A phenylalanine sits in a loop of Transmembrane protein 222, from Archelosauria, offering its aromatic ring to any nonpolar partner. That protein is our target, and we are comparing variants of an 85-residue minibinder against it. The structures are computed, as is every verdict on whether a swap strengthens, weakens or maintains binding; nothing is measured.

Here is the target: MKQFNGGGGGAGLEPERGRFPYCVVWTPIPVLTWLFPIIGHMGICTSAGVIRDFAGPYYVSEDNMAFGKPVKYWKLDPNKVYSSSPNAWDTAVHDASEEYKHRMHNLCCDNCHSHVALALNLMRYDNSSSWNMVKLCFFSLLYGKYVRRD

And here is the starting binder: GDEDEAKIAEARRYVEELRARFPWARFIFETFPIEPDDEIEPGALVFAFLPSGEILMVFMRLNSTKHPPAKVRVEALARYLARKQ

Co-folded model of the target and the binder:
Amino acid sequence: MKQFNGGGGGAGLEPERGRFPYCVVWTPIPVLTWLFPIIGHMGICTSAGVIRDFAGPYYVSEDNMAFGKPVKYWKLDPNKVYSSSPNAWDTAVHDASEEYKHRMHNLCCDNCHSHVALALNLMRYDNSSSWNMVKLCFFSLLYGKYVRRD
Amino acid sequence: GDEDEAKIAEARRYVEELRARFPWARFIFETFPIEPDDEIEPGALVFAFLPSGEILMVFMRLNSTKHPPAKVRVEALARYLARKQ
């Protein structure tokens, strides 16, 4: 099992520095997660590990996740991006984020989950363009790992 | 503290203005953390239930140095609701 070394020069994942490359990240929403534990706030991270999240009407934040630091992350496989472009991952995250800067937030249709789903659909992650809130909640539950507090 | 209570009261007043302007919608206002916490910046959630069945959720950081201020958030919500009439 891999351990975090906490120093520079390590590959990829650096939770104490807030870096989650190629991850979907999750944190609980007060009250709402108490009633529906699978539902929380979600963001998607660039190849450099920078967090982007739809944090309210017309606002996509960068490295300032709405309800606090990630509690869970789902590390995705960049080799499952269905595109030959070397920047396909980051382009999709950028394009989804630019789109959501024009959206009002609602629980049904345009929310933090749909922002992440759009990013995955634009890059055709795992050869799919049908990512949605239900799939994201299921995959985050199944493949998500909790951030260690040490 | 007293500053947090004042900011909560200000945000609540903004929501009361929304209720007056848009009586066709229902608004629920929740603040967090429920108890003071030095590690958690105080915030508020506004839920707006529209006749269409649409449920809007607006998150506000009350000490917004990094996020849009509460007034900006409420104004954005008001403009959206005005278009829905």
């Amino acid at each position: 099992m891999k351990q975090f070394n906490g120093g520079g020069g390590g590959a990829g994942l650096e939770p104490e520095r807030g870096r989650f490359p190629y991850c979907v990240v999750w944190t609980p929403i007060p009250v709402l997660t108490w009633l529906f534990p699978i539902i929380g706030h979600m963001g998607i991270c660039t190849s450099a590990g920078v967090i982007r999240d739809f944090a309210g009407p017309y606002y996509v934040s960068e490295d300032n996740m709405a309800f606090g630091k990630p509690v869970k992350y789902w590390k995705l496989d960049p080799n499952k991006v269905y595109s030959s472009s070397p920047n396909a991952w980051d382009t999709a995250v950028h394009d989804a984020s630019e789109e959501y800067k024009h959206r009002m937030h609602n629980l049904c249709c345009d929310n933090c989950h749909s922002h992440v789903a759009l990013a995955l659909n634009l890059m055709r992650y795992d050869n799919s363009s049908s990512w949605n809130m239900v799939k994201l909640c299921f995959f985050s539950l199944l493949y998500g790992k909790y951030v260690r507090r040490d | 503290g007293d500053e947090d209570e004042a900011k909560i009261a200000e945000a609540r007043r903004y929501v009361e203005e929304l209720r007056a302007r848009f009586p066709w919608a229902r608004f629920i206002f929740e603040t967090f953390p429920i108890e003071p916490d030095d590690e958690i910046e105080p915030g508020a959630l506004v839920f707006a239930f529209l006749p269409s069945g649409e449920i809007l959720m607006v998150f506000m950081r009350l000490n917004s140095t990094k996020h849009p201020p509460a007034k900006v958030r409420v104004e954005a919500l008001a403009r959206y609701l005005a278009r829905k009439q």

At the outset, the binder's three strands gather around that ring, the target's Phe67. The third strand also pairs with the target's backbone at Leu107, while a binder loop and the second helix lie over the region around the target's Tyr58 and Tyr59.

We begin in the second strand with p.Leu45Met, and this design is predicted to bind better. Leucine touches the target's Phe67; methionine keeps that contact and also reaches Ile29. Its longer, more flexible side chain probably settles more easily into this nonpolar patch. The design becomes the running best.

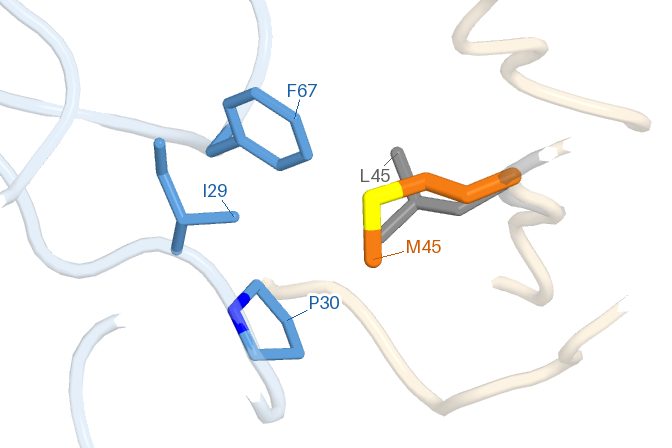
The p.Leu45Met swap beside the target's Ile29, Pro30 and Phe67, with the old side chain gray, the new one orange and target residues blue. These views use one predicted model apiece and draw its polar contacts as dashes; some don't hold up in repeat predictions, and the text doesn't count them.

In the second helix, p.Tyr80Glu is expected to hurt badly. Tyrosine rests against the target's Met104, whereas the glutamate design cannot be placed on the target with confidence. Trading a broad ring for a charge beside a greasy methionine is a plausible cause. We keep tyrosine.

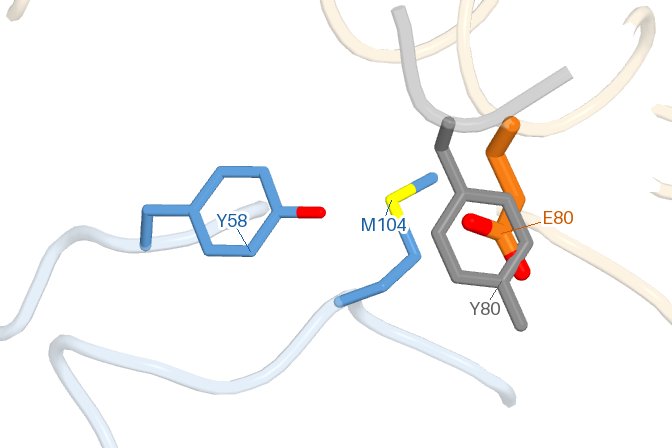
The p.Tyr80Glu swap with the target's Tyr58 and Met104.

Over in the first strand, p.Pro36Asp is predicted to boost binding. Proline has no lasting contact with the target, while aspartate lies against its Gly68. Elsewhere, the binder's Glu54 gains a hydrogen bond to the target's Asn106, although binder Met45 and Phe47 let go of target Ile29 and Leu107, respectively. Removing proline may free the strand to adjust, or aspartate itself may suit the spot. We carry Asp36 forward with Met45.

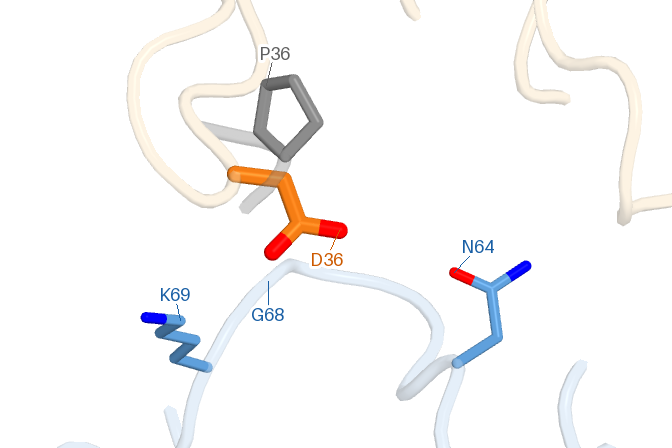
The target's Asn64, Gly68 and Lys69 around p.Pro36Asp.

With p.Leu77Phe, in the second helix, the design is predicted to bind worse. Leucine only grazes the target's Met104. Phenylalanine presses against it, as the binder's Leu56 now does, but the bond from binder Glu54 to target Asn106 disappears. Perhaps the larger ring buys its contact by disturbing the neighboring fit. Leucine stays.

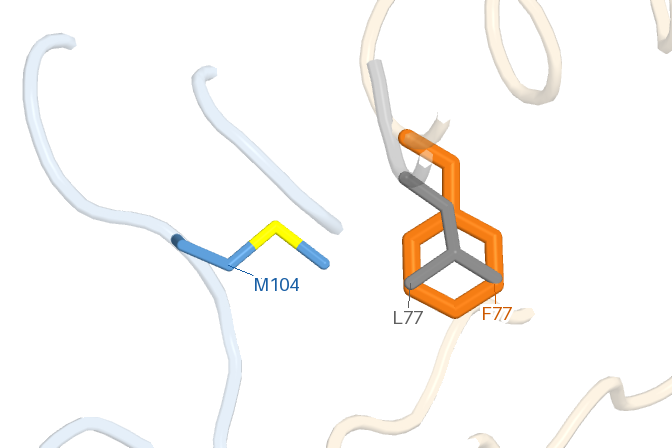
The p.Leu77Phe swap beside the target's Met104.

The first-strand swap p.Glu35Met is expected to make little difference. Glutamate brushes the target's Gly68, and methionine merely skims Gly68 and Phe67. The binder's Arg73 picks up contacts with target Gly56 and Pro57, to no evident benefit. Position 35 seems too peripheral to reward a nonpolar side chain, and it remains glutamate.

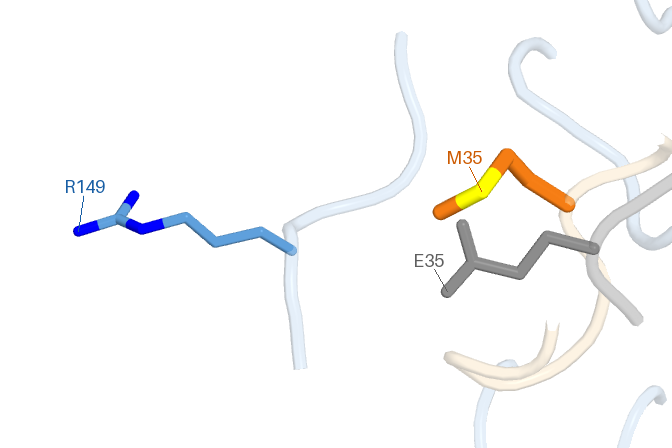
The p.Glu35Met swap, shown with the target's Arg149.

Reversing a charge in the second helix, p.Arg73Glu is predicted to diminish binding. Arginine donates a hydrogen bond to the backbone of the target's Ala55. Glutamate's side chain cannot do that, and it hardly reaches the target's Gly56 and Pro57. Either the lost bond or a negative charge near backbone oxygens could be responsible. The running best is unchanged.

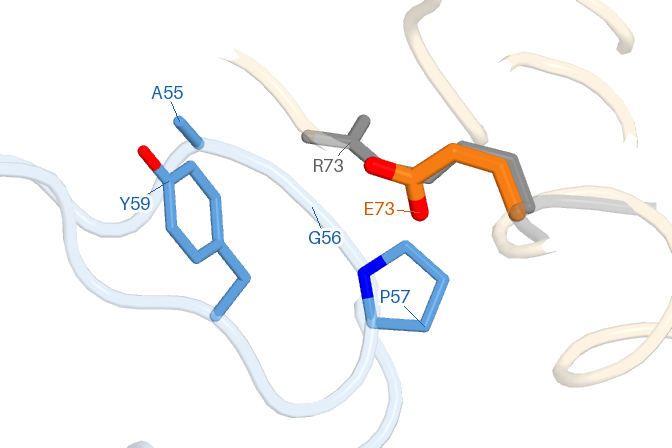
The target's Ala55, Gly56, Pro57 and Tyr59 around p.Arg73Glu.

Back in the first strand, p.Phe32Leu leaves predicted binding about where it is. Both side chains nestle against the target's Pro30 and Phe67, and the binder's Ile34 now meets that ring too. The patch appears to accept nonpolar bulk whether or not it is aromatic. We continue with phenylalanine.

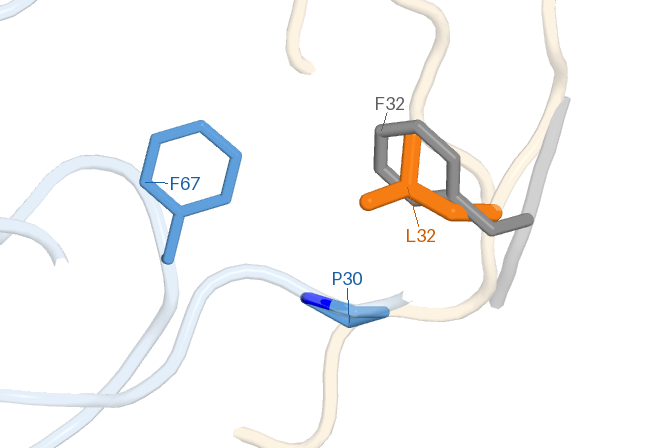
The p.Phe32Leu swap with the target's Pro30 and Phe67.

The design carrying p.Met57Leu, in the third strand, is predicted to bind about as well as the running best. Either residue makes backbone hydrogen bonds with the target's His105 and leans on His105 and Leu107. Binder Ile34 and Met45 also gain contacts with target Phe67 and Ile29, respectively. A similarly sized nonpolar side chain presumably leaves the backbone pairing undisturbed. Methionine remains.

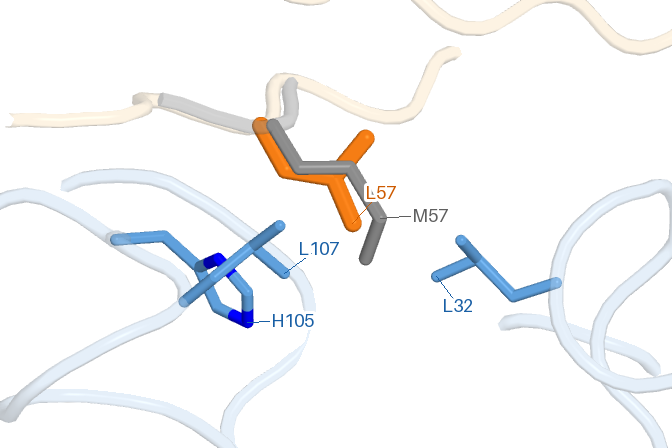
The target's Leu32, His105 and Leu107 around p.Met57Leu.

Farther along that strand, p.Phe59Arg is predicted to diminish binding sharply. Phenylalanine lies against the target's Ala66 and Phe67. Arginine touches target Ala55 and Phe67 and forms hydrogen bonds to His41, His105 and the backbone of Phe54, while the binder's Glu54 loses its bond to target Asn106. Burying a charge means stripping away its water, and the new bonds probably fail to repay that cost. We set this design aside.

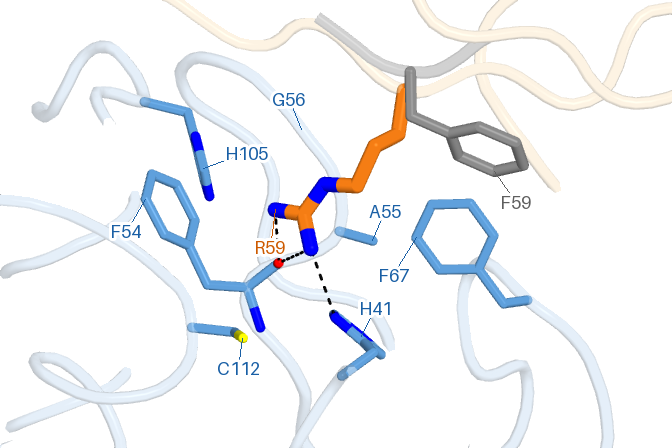
The p.Phe59Arg swap among the target's His41, Phe54, Ala55, Phe67 and His105.

In the loop after the third strand, p.His67Asn is expected to hurt. The binder's histidine fits against the target's Tyr59, Asn64 and Ala66, hydrogen bonding to both the backbone and side chain of Asn64. Asparagine retains only the side-chain bond, and the link from binder Glu54 to target Asn106 also goes. Despite some added packing elsewhere, the smaller amide seems unable to replace a ring that both fills space and bonds. Histidine stays.

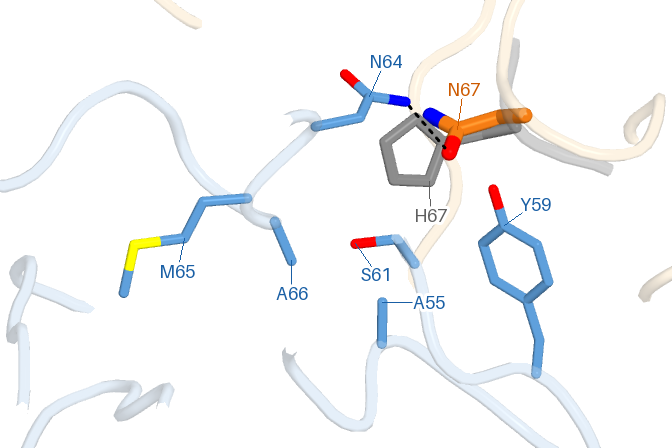
The target's Tyr59, Asn64 and Ala66 around p.His67Asn.

Returning to the first strand, p.Asp36Leu is predicted to preserve binding. Aspartate sits against the target's Gly68, which leucine scarcely touches, while binder Ile34 and Arg73 gain some packing. Since such different side chains fare alike, the earlier gain here probably owes more to removing proline than to adding charge. The running best keeps aspartate.

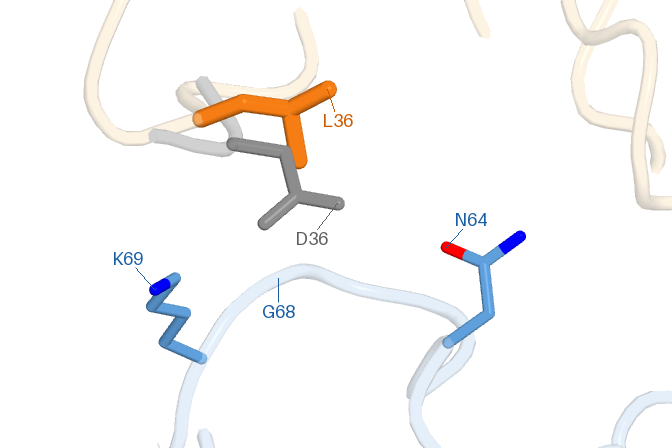
The p.Asp36Leu swap with the target's Asn64, Gly68 and Lys69.

In the second helix, p.Arg73Ala is expected neither to help nor to hurt. Arginine's bond to the target's Ala55 vanishes, and alanine only just reaches Pro57. New contacts may compensate, including binder Ala76 against target Pro57 and a hydrogen bond from binder Arg83 to target Tyr58. So the Ala55 bond looks dispensable, which points to negative charge as glutamate's problem. We retain arginine.

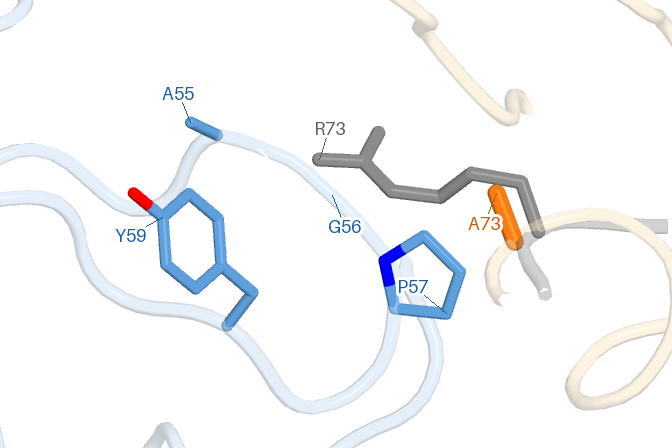
The target's Ala55, Gly56, Pro57 and Tyr59 around p.Arg73Ala.

Just past the first strand, the loop swap p.Asp37Asn has little predicted effect. Aspartate forms a salt bridge with the target's Lys69; neutral asparagine makes only glancing contact, while binder Ile34 gains contact with target Phe67. Water may compete for these charges, leaving the bridge worth little. Aspartate remains in place.

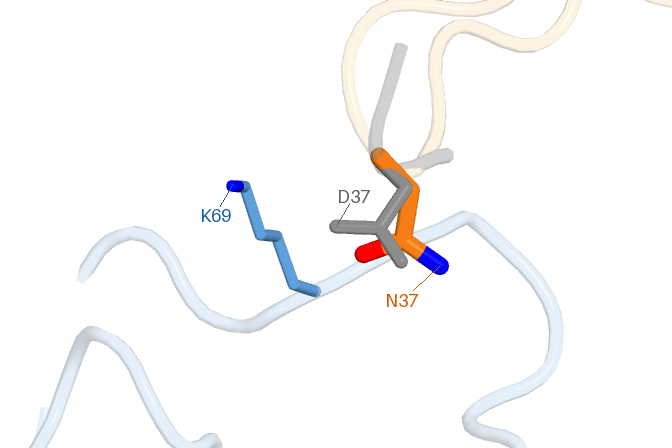
The p.Asp37Asn swap beside the target's Lys69.

With p.Phe59Pro, in the third strand, the design is predicted to bind better. Phenylalanine contacts the target's Ala66 and Phe67, whereas proline tucks against Gly56 and Phe67. The binder's Ile34 joins in at that ring, and its Lys66 shifts a backbone hydrogen bond from target Tyr59 to Asn64. Binder Leu56 and Met57 give up packing against target Asn106 and His105, respectively. Proline is compact and, unlike arginine, uncharged, so it may fit this spot while steadying the backbone, though the contacts alone do not settle the reason. This becomes the running best.

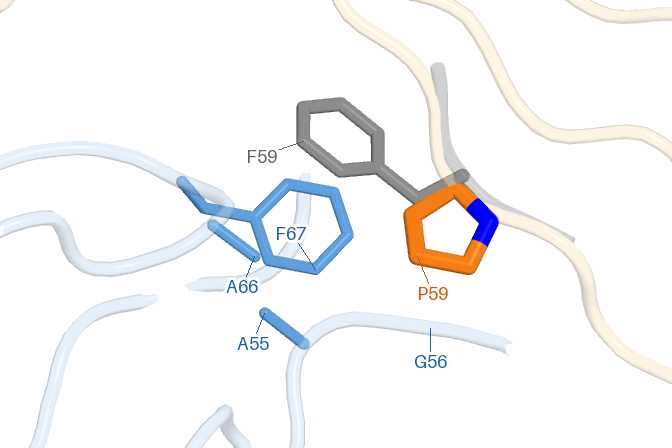
The target's Ala55, Gly56, Ala66 and Phe67 around p.Phe59Pro.

Nearby on the same strand, p.Arg61Lys is expected to leave binding much the same. Arginine bonds to the backbone of the target's Met65 and Ala66. Lysine keeps the Met65 bond, rests on Ala66 and bonds to Asn64, while binder Lys66 and His67 lose their bonds to that asparagine. With some packing gained elsewhere, the exchanges seem to cancel. We stay with arginine.

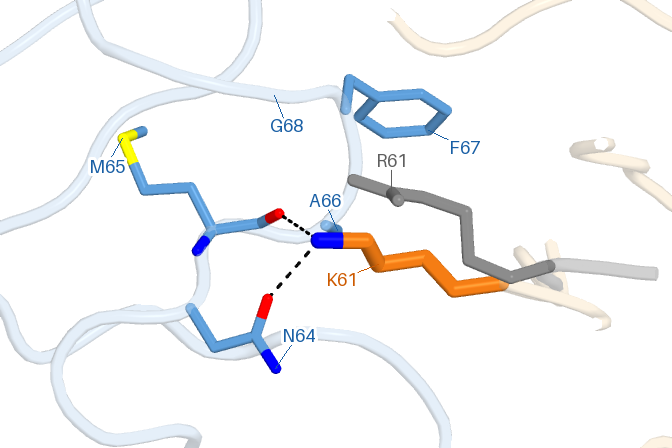
The p.Arg61Lys swap along the target's Asn64 through Gly68.

The second-helix swap p.Arg83Lys is predicted to be roughly neutral. Arginine hydrogen bonds to the target's Tyr58, while lysine finds no consistent partner. The salt bridge from binder Asp37 to target Lys69 also drops out, suggesting that neither polar link contributes much. The swap is not carried forward.

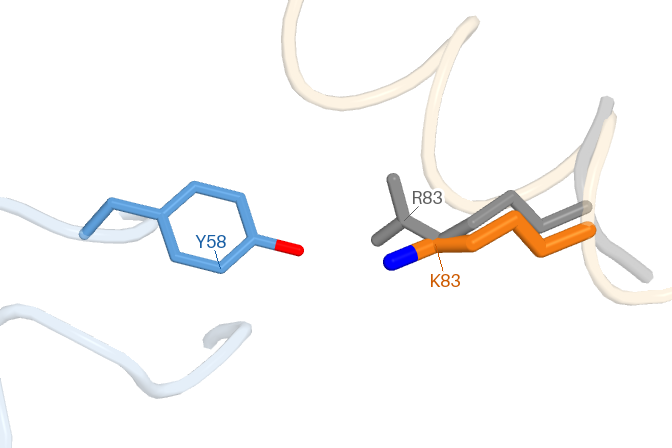
The p.Arg83Lys swap beside the target's Tyr58.

In the third strand, p.Arg61Met gives a design predicted to bind about as well as the running best. Arginine's bonds to the backbone of target Met65 and Ala66 give way to methionine lying against Ala66 and Phe67, and several nearby contacts rearrange. Nonpolar packing can apparently stand in for hydrogen bonding here. Arginine is retained.

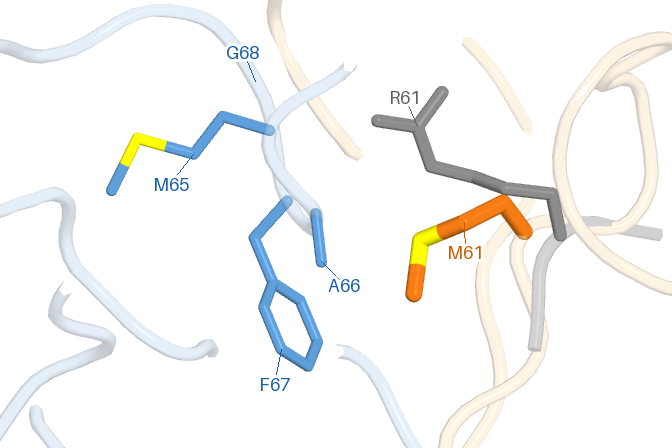
The target's Met65, Ala66, Phe67 and Gly68 around p.Arg61Met.

The best design overall combines p.Leu45Met, p.Pro36Asp and p.Phe59Pro. It is predicted to bind far better than the start, and its interface is modelled with confidence.

Here is its sequence: GDEDEAKIAEARRYVEELRARFPWARFIFETFPIEDDDEIEPGAMVFAFLPSGEILMVPMRLNSTKHPPAKVRVEALARYLARKQ

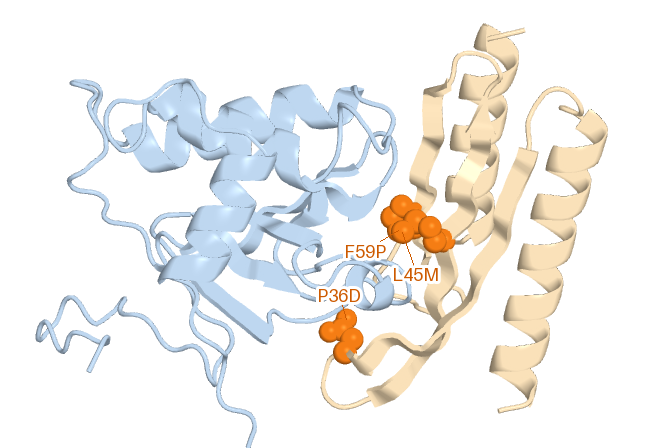
The whole final complex, with the target pale blue, the binder pale orange and the side chains from p.Leu45Met, p.Pro36Asp and p.Phe59Pro as orange spheres.

So what does this target want? The predictions favor a nonpolar cluster around its Phe67, supplied by binder positions 32, 34, 45 and 59. Phenylalanine or leucine serves at 32, isoleucine sits at 34, flexible methionine is preferred at 45, and compact proline at 59. Binder position 36 fares better without proline, accepting aspartate or leucine. Along the third strand, binder positions 55 and 57 pair with the backbone of target Leu107 and His105, with methionine or leucine equally suitable at 57.

The predictions also favor keeping the binder's His67 against the target's Asn64, and the binder's Tyr80 against the target's Met104. Binder positions 35, 37, 61 and 83 tolerate the swaps tried, and 73 accepts alanine. What they warn against in the binder is arginine at 59, glutamate at 73 or 80, asparagine at 67 and bulky phenylalanine at 77. Across this site, they favor side chains whose size and charge suit their surroundings over those that simply add contacts.